# Mutating a nanobody against a Spirosomataceae cupin domain-containing protein

The target is a cupin domain-containing protein from Spirosomataceae.

Target sequence: MFLKTAPLKTLPASFLFFLSLTTGFAQHQHDAKAEQKSNPLSFAPVFATMLTDPELKDYKMDSSLMTVAPGGQDTVAHRHDAELFGYIVEGKVEIGLDKGAPKTYSAGQMFYEKRKIMHSLTRNPDPSTPAKVLIIFIIKNGRPGYTKEYK

Starting nanobody (both chains numbered sequentially): QVQLQESGGGLVQAGGSLRLSCAASGSLGGIYEMGWYRQAPGKEREFVATITFLRVASYADSVKGRFTISRDNAKNTVYLQMNSLKPEDTAVYYCAVIRSPFYYSGDDDIYWGQGTQVTVSS

The predicted pose of the binder on its target:
């Protein structure tokens, strides 16, 4: 869709130079605009609850509906400090985890992301239809301070 | 890109009450948690309470039944009502905004306020 404009080898060098030339000063201005504009992912909250079983008392469940725009792709790598399940409600989504080959999931299928796995790719391969994924987190209570304290 | 403005700390007698507030602004993204943590002199920062975007609250055992967290999503503001205060509650209280990288691009992001002092005298 956008990817016919530059050779790959030229892009890495230009890519590094843009990031380098946009050192700390340009990083403050351009990164916010470039990385947040045209975000192919959107999220709507669905349901959340404390888990009440005594063996799970320090955990909560949270969930959202992720929509991936037609042909949308997000390659920003991240890790999440939660157990995550994704169930495909509509369409198809390609998920890249760790260094493995990306896998495509269709409506009715489910994937699992263990705590702190590297999530490297979310892609909707359909150029005309959005994909919808129910995302479910199982999260330890107090995660933000808990995470900081264990660094 | 997230700014936090805290208020409501101060000095209070044991058994008294205080209400902390924290307003968040900037690049919050859609879904985020808010919370309160505290740090007493010579101790590590500890979890006090968090509240999800859908208002599910979690509390440290030491404050359950005495503290209540709430949020106003229209104002991006979190509150901590602290009742039945004890000298052990004396600490700097920090507001936090937590954005999961799955909901918003990037790694786990925690934004902290500058803290507000709560001192409970007996």
């Amino acid at each position: 869709m956008f990817l016919k404009t530059a050779p790959l080898k030229t892009l890495p060098a230009s890519f590094l130079f843009f990031l380098s030339l946009t050192t700390g000063f340009a990083q403050h201005q351009h990164d916010a605009k470039a990385e947040q504009k045209s975000n192919p992912l959107s999220f709507a909250p669905v349901f959340a609850t404390m888990l009440t079983d005594p063996e799970l008392k320090d955990y909560k469940m949270d969930s959202s509906l992720m929509t991936v725009a037609p042909g949308g792709q997000d390659t920003v790598a991240h890790r999440h400090d939660a157990e995550l399940f994704g169930y495909i409600v509509e369409g198809k989504v390609e998920i890249g985890l760790d260094k493995g080959a990306p896998k495509t999931y269709s409506a009715g299928q489910m994937f699992y992301e263990k705590r702190k796995i590297m999530h490297s790719l979310t892609r909707n391969p359909d150029p005309s239809t959005p994909a919808k994924v129910l995302i479910i987190f199982i999260i330890k209570n107090g995660r933000p301070g808990y995470t900081k304290e264990y660094k | 890109q997230v700014q936090l403005q805290e208020s409501g700390g101060g000095l209070v007698q044991a058994g008294g009450s205080l209400r902390l507030s924290c307003a968040a602004s900037g690049s919050l993204g859609g879904i985020y948690e808010m919370g309160w943590y505290r740090q007493a002199p010579g101790k590590e920062r500890e979890f006090v309470a968090t509240i999800t975007f859908l208002r599910v609250a979690s509390y440290a055992d030491s404050v359950k039944g005495r503290f209540t967290i709430s949020r106003d999503n229209a104002k991006n503001t979190v509150y901590l009502q602290m009742n039945s205060l004890k000298p052990e509650d004396t600490a700097v209280y920090y507001c936090a905004v937590i954005r999961s990288p799955f909901y918003y691009s990037g790694d786990d992001d925690i934004y902290w306020g500058q803290g507000t002092q709560v001192t409970v005298s007996s």

None of these nanobodies has been made or assayed, so all structures and binding effects are predictions.

## 1. S27Y and P101R

This pair is predicted to weaken binding, so the starting sequence remains the working design. In CDR3, P101 rests against target H78 and H80, while S27 in CDR1 has no stable partner. The mutant cannot be placed reliably on the target. A long, charged arginine may fit poorly by the histidines, but either mutation could be responsible.

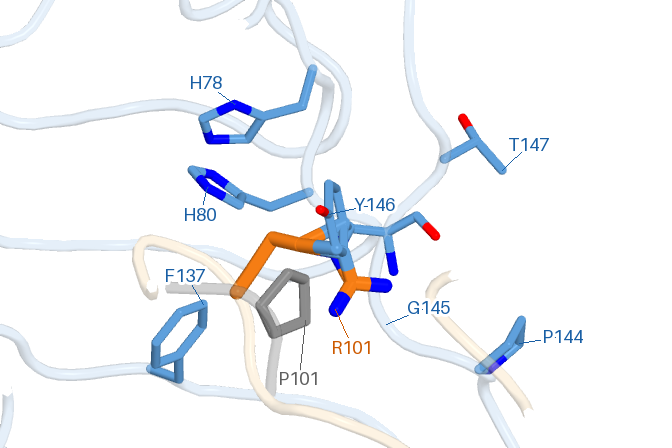
P101R near target H78 and H80, with the old side chain gray, the new one orange and target residues blue. These views use one predicted model apiece and draw its polar contacts as dashes; the description keeps to bonds found in a majority of the models.

## 2. I98F and Y103H

Predicted binding is about the same, and neither CDR3 mutation is kept. Position 98 makes no lasting contact with either side chain. Y103 lies against target F43, S64 and F137, whereas histidine only grazes F43 and Y146. The nanobody shifts and trades other contacts, which may offset the lost packing.

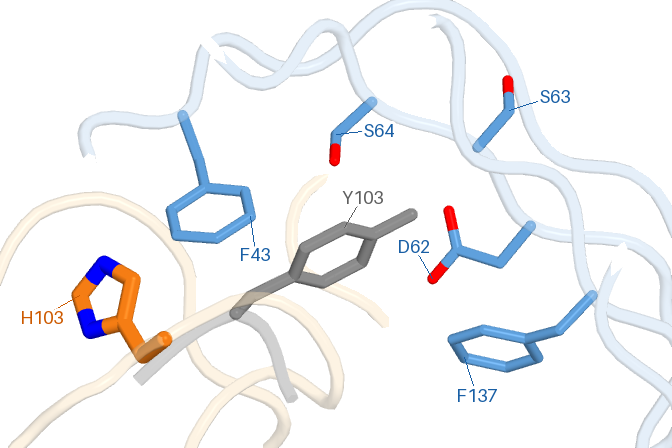
Y103H with target F43, S64 and F137.

## 3. L54F and F102N

Together, these are predicted to weaken binding sharply and are dropped. L54 in CDR2 touches target P45, F47 and A48, and F102 in CDR3 sits in a largely hydrophobic patch including target F43, M66, L84 and F137. No dependable complex emerges. Removing that ring could cost nonpolar packing, though crowding at 54 is also possible.

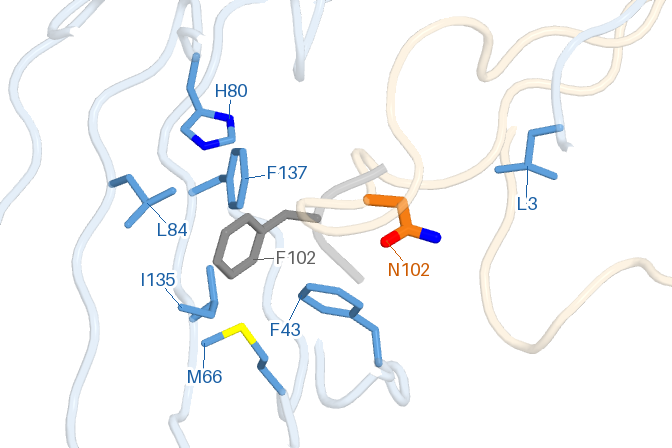
F102N with target F43, M66, L84 and F137.

## 4. S58T and S100A

Both mutations are small, yet they are predicted to weaken binding greatly and are discarded. S58 in CDR2 contacts target M50 and hydrogen-bonds to N141, while S100 in CDR3 skims target F137. Threonine's extra methyl might disturb that bond, but the mutant's placement is too uncertain to tell.

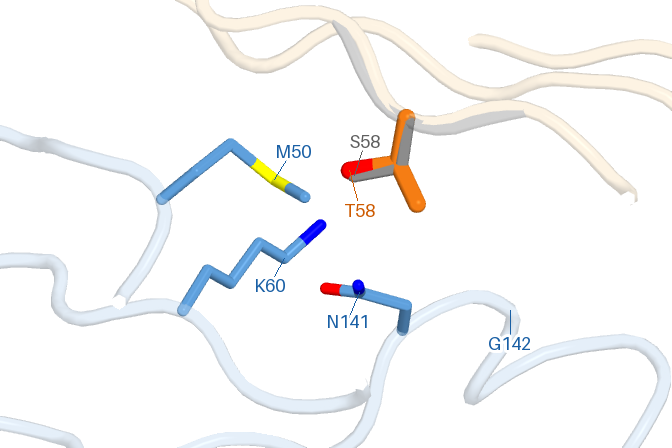
S58T laid onto the earlier pose, near target M50 and N141.

## 5. S100V and P101F

This mutant is predicted to strengthen binding and becomes the working design. V100 packs against target F137, which serine hardly reaches. Position 101 leaves the target histidines, and its new ring lies across target F43, D62, S63, S64, I135 and F137. The pose shifts, with binder F102 giving up target M66, L84 and H119. Better nonpolar coverage of the strands probably helps, although neither mutation is tried alone.

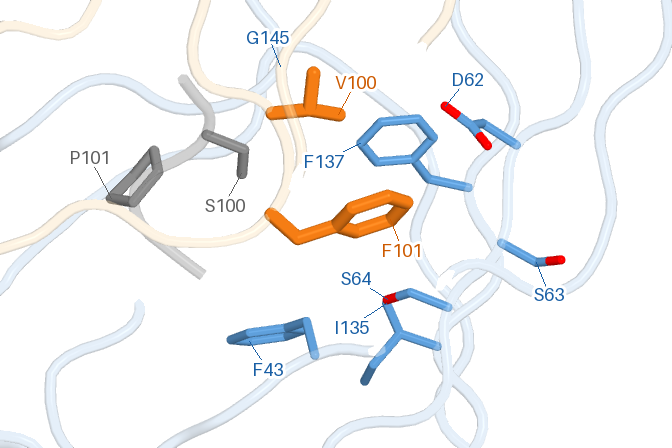
P101F and S100V near target F43, I135 and F137, with the old binder laid onto the new pose.

## 6. F53W and D108N

These leave predicted binding essentially unchanged and are not carried forward. In CDR2, either ring at 53 rests on target P45, and in CDR3, either residue at 108 just brushes target Y150. Despite a shift in pose, neither position finds a new partner.

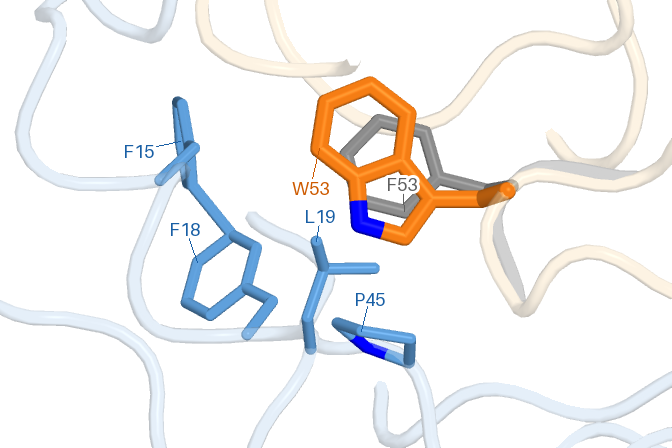
F53W near target P45, with the old binder laid onto the new pose.

## 7. L54R

On its own, L54R is predicted to weaken binding severely, so leucine stays. Its target neighbors, P45, F47 and A48, are all nonpolar. The mutant has no convincing bound arrangement, plausibly because this patch offers nothing to balance a charge.

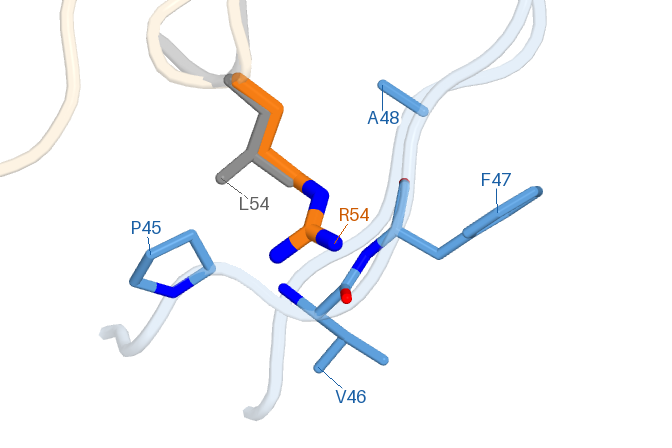
L54R laid onto the earlier pose, beside target P45, F47 and A48.

## 8. I31F

Phenylalanine here is predicted to weaken binding and is rejected. I31 in CDR1 contacts target F43, A44 and P45; the ring keeps these and adds target S64. The contacts do not explain the loss, but they show that touching more residues need not help.

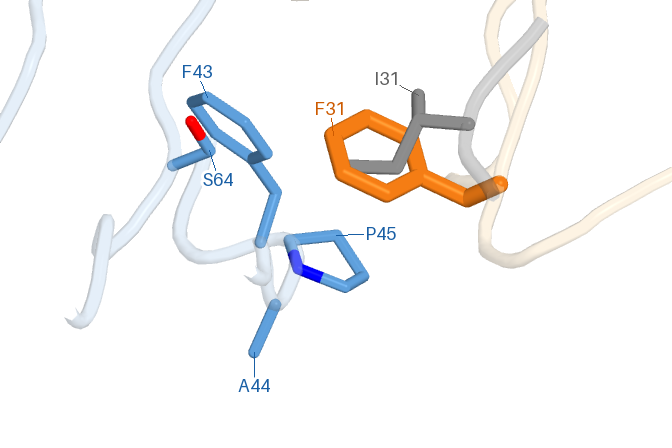
I31F with target F43, A44, P45 and S64.

## 9. V100G and F101P

The combination is predicted to weaken binding, so V100 and F101 remain. Glycine loses valine's packing against target F137. Proline touches target H80, F137 and G145 instead of spanning the strands. Binder F102 takes over target D62, S63 and S64, apparently without making up the difference.

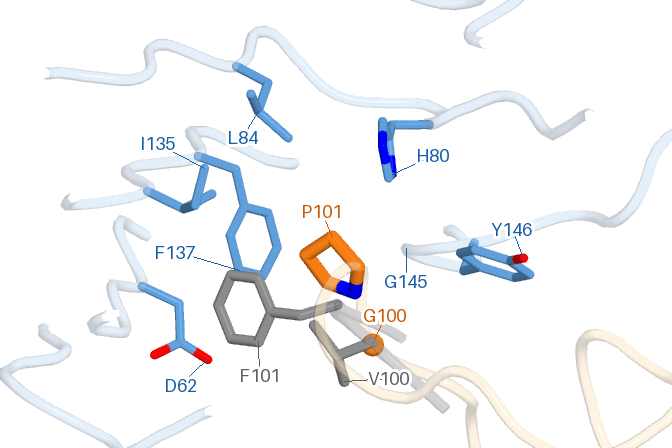
F101P and V100G with target H80, I135, F137 and G145.

## 10. G106S

Serine at this CDR3 position is predicted to weaken binding, and glycine is retained. Both residues make only glancing contact with target K148. However, the pose shifts, and framework Y37 loses its hydrogen bond to the backbone of target G142. Glycine may permit a loop shape that keeps the nanobody seated.

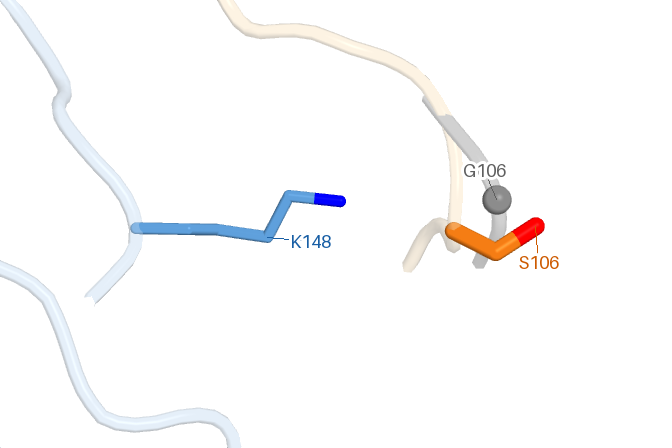
G106S beside target K148.

## 11. S58W and D109S

The working design stands, as this pair is predicted to weaken binding substantially. W58 still touches target M50 and N141 but lacks serine's hydrogen bond. In CDR3, S109 loses aspartate's hydrogen bond to target T147. The nanobody also moves, breaking the bond from its Y37 to target G142. These polar losses likely add up, though each mutation's share is unknown.

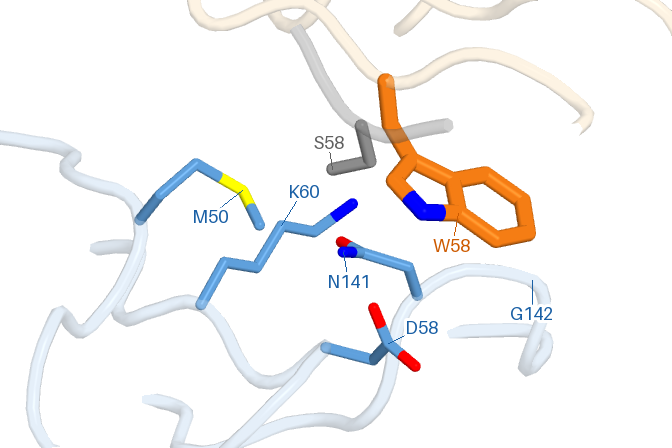
S58W with target M50, N141 and G142.

## 12. T52W

This CDR2 mutation is predicted to weaken binding drastically and is set aside. T52 sits against target K60, which also forms a salt bridge with binder E33. The mutant yields no trustworthy pose, suggesting too little room for an indole ring.

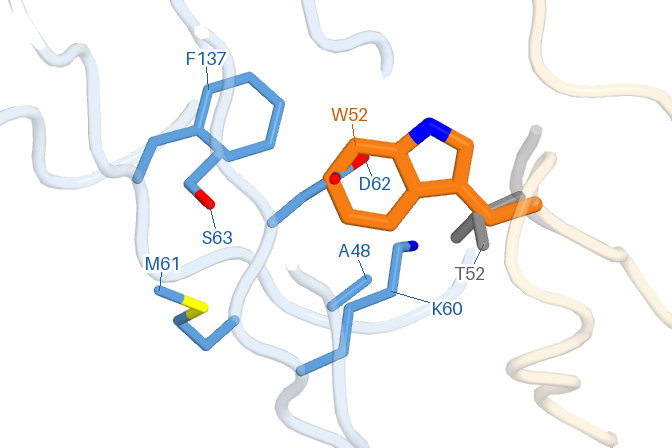
T52W laid onto the earlier pose, near target K60 and D62.

## 13. I98L and R99L

The two CDR3 leucines are predicted to strengthen binding, and both join the working design. L98 reaches target P144, where isoleucine has no consistent contact. R99 only grazes target G145 and Y146, whereas L99 packs against Y146 and makes a backbone-to-backbone hydrogen bond with G145. Binder I110 also settles onto P144. Together, the leucines seem to fit CDR3 more closely to this target loop.

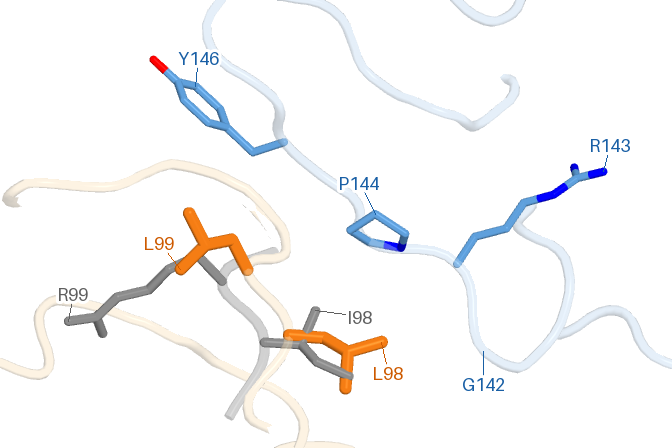
R99L and I98L with target P144 and Y146.

## 14. L99F and Y104D

Made together, these CDR3 mutations are predicted to weaken binding, and neither is kept. F99 preserves the backbone bond but loses the packing against target Y146. Position 104 exchanges a faint contact with target F43 for a backbone hydrogen bond to target K148, while binder D107 loses its salt bridge to that lysine. The losses presumably outweigh the new bond.

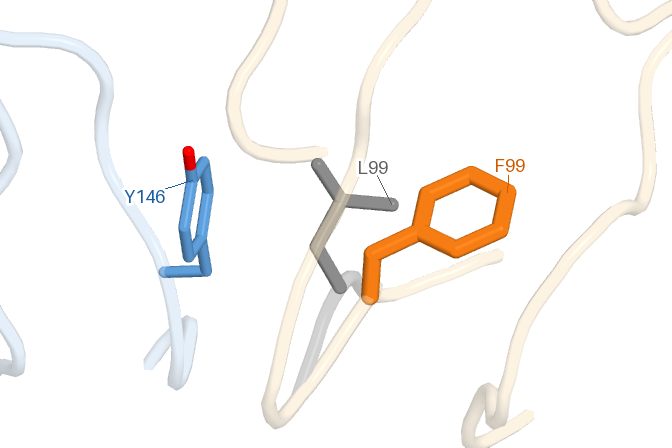
L99F beside target Y146.

## 15. I110L

Though it only moves a methyl branch, this CDR3 mutation is predicted to weaken binding greatly, so I110 stays. Leucine loses isoleucine's contact with target P144. Binder L99 gains a backbone bond to target Y146, but binder Y103 leaves that ring, and binder D107 loses its bonds to target K148 and K151. Isoleucine's shape may help position the whole loop.

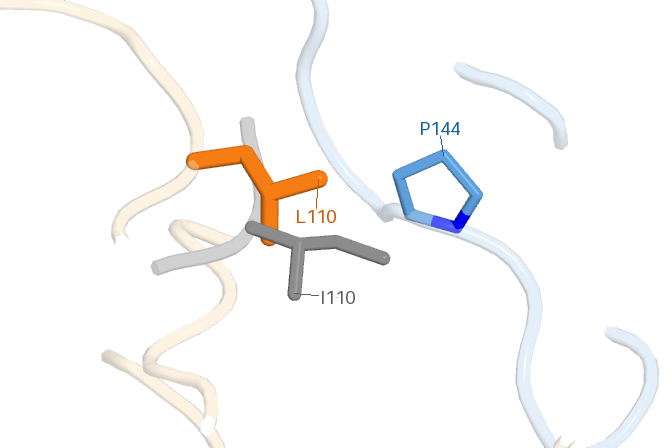
I110L beside target P144.

## 16. L28W and T52D

This mutant is predicted to weaken binding severely and is discarded. L28 in CDR1 has no persistent target contact, and T52 lies against target K60. Aspartate could in principle pair with that lysine, but no reliable complex results. Repulsion from nearby binder E33 and target D62 is one possibility; an effect of W28 is another.

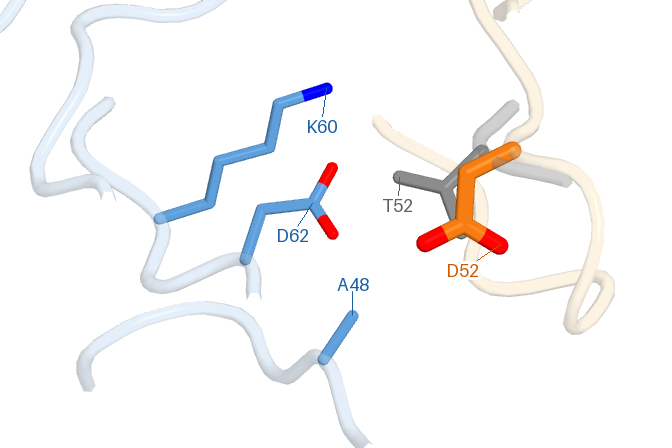
T52D with target A48, K60 and D62.

## 17. Y104L

Y104L is predicted to strengthen binding and enters the working design. Tyrosine only brushes target F43, leucine has no regular partner, and binder D107 loses a backbone hydrogen bond to target K151. These contacts do not account for the gain.

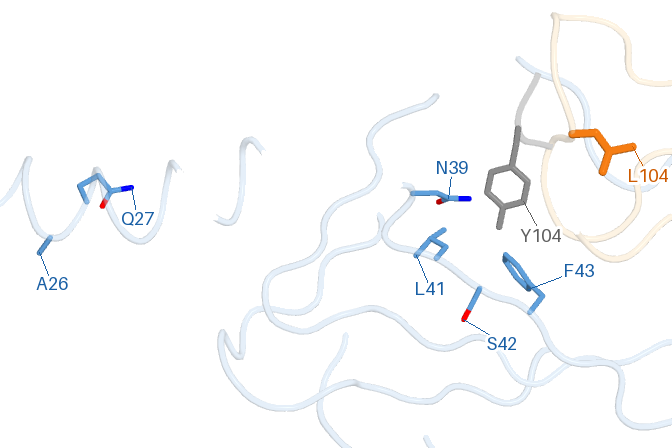
Y104L with target N39, L41 and F43.

## What the predictions favor

The best design carries I98L, R99L, S100V, P101F and Y104L, all in CDR3, and is predicted to bind far more strongly than the start.

Final sequence: QVQLQESGGGLVQAGGSLRLSCAASGSLGGIYEMGWYRQAPGKEREFVATITFLRVASYADSVKGRFTISRDNAKNTVYLQMNSLKPEDTAVYYCAVLLVFFYLSGDDDIYWGQGTQVTVSS

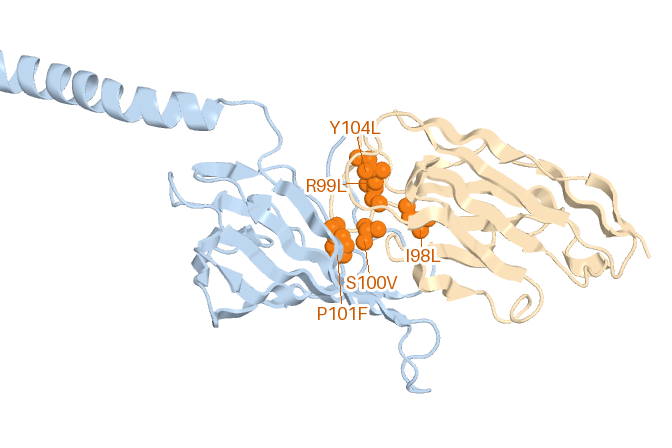
The final complex, with the target pale blue, the binder pale orange and the mutated side chains as orange spheres.

The predictions favor nonpolar CDR3 side chains on two target surfaces. Binder V100 and F101 cover the strands around target F43, I135 and F137, while binder L98, L99 and I110 fit the target loop from P144 to Y146. Outside CDR3, they favor aliphatic residues at binder positions 31 and 54, beside target P45, and a compact threonine at 52. They also favor keeping the hydrogen bonds from binder Y37, S58 and D109 to target G142, N141 and T147, respectively, along with glycine at 106 and leucine at 104.

By the same predictions, avoid positive charge at 54, large rings at 31 or 52, and stripping the nonpolar bulk from 100 and 101. Shape appears to matter alongside hydrophobicity, since even leucine is a poor substitute for I110.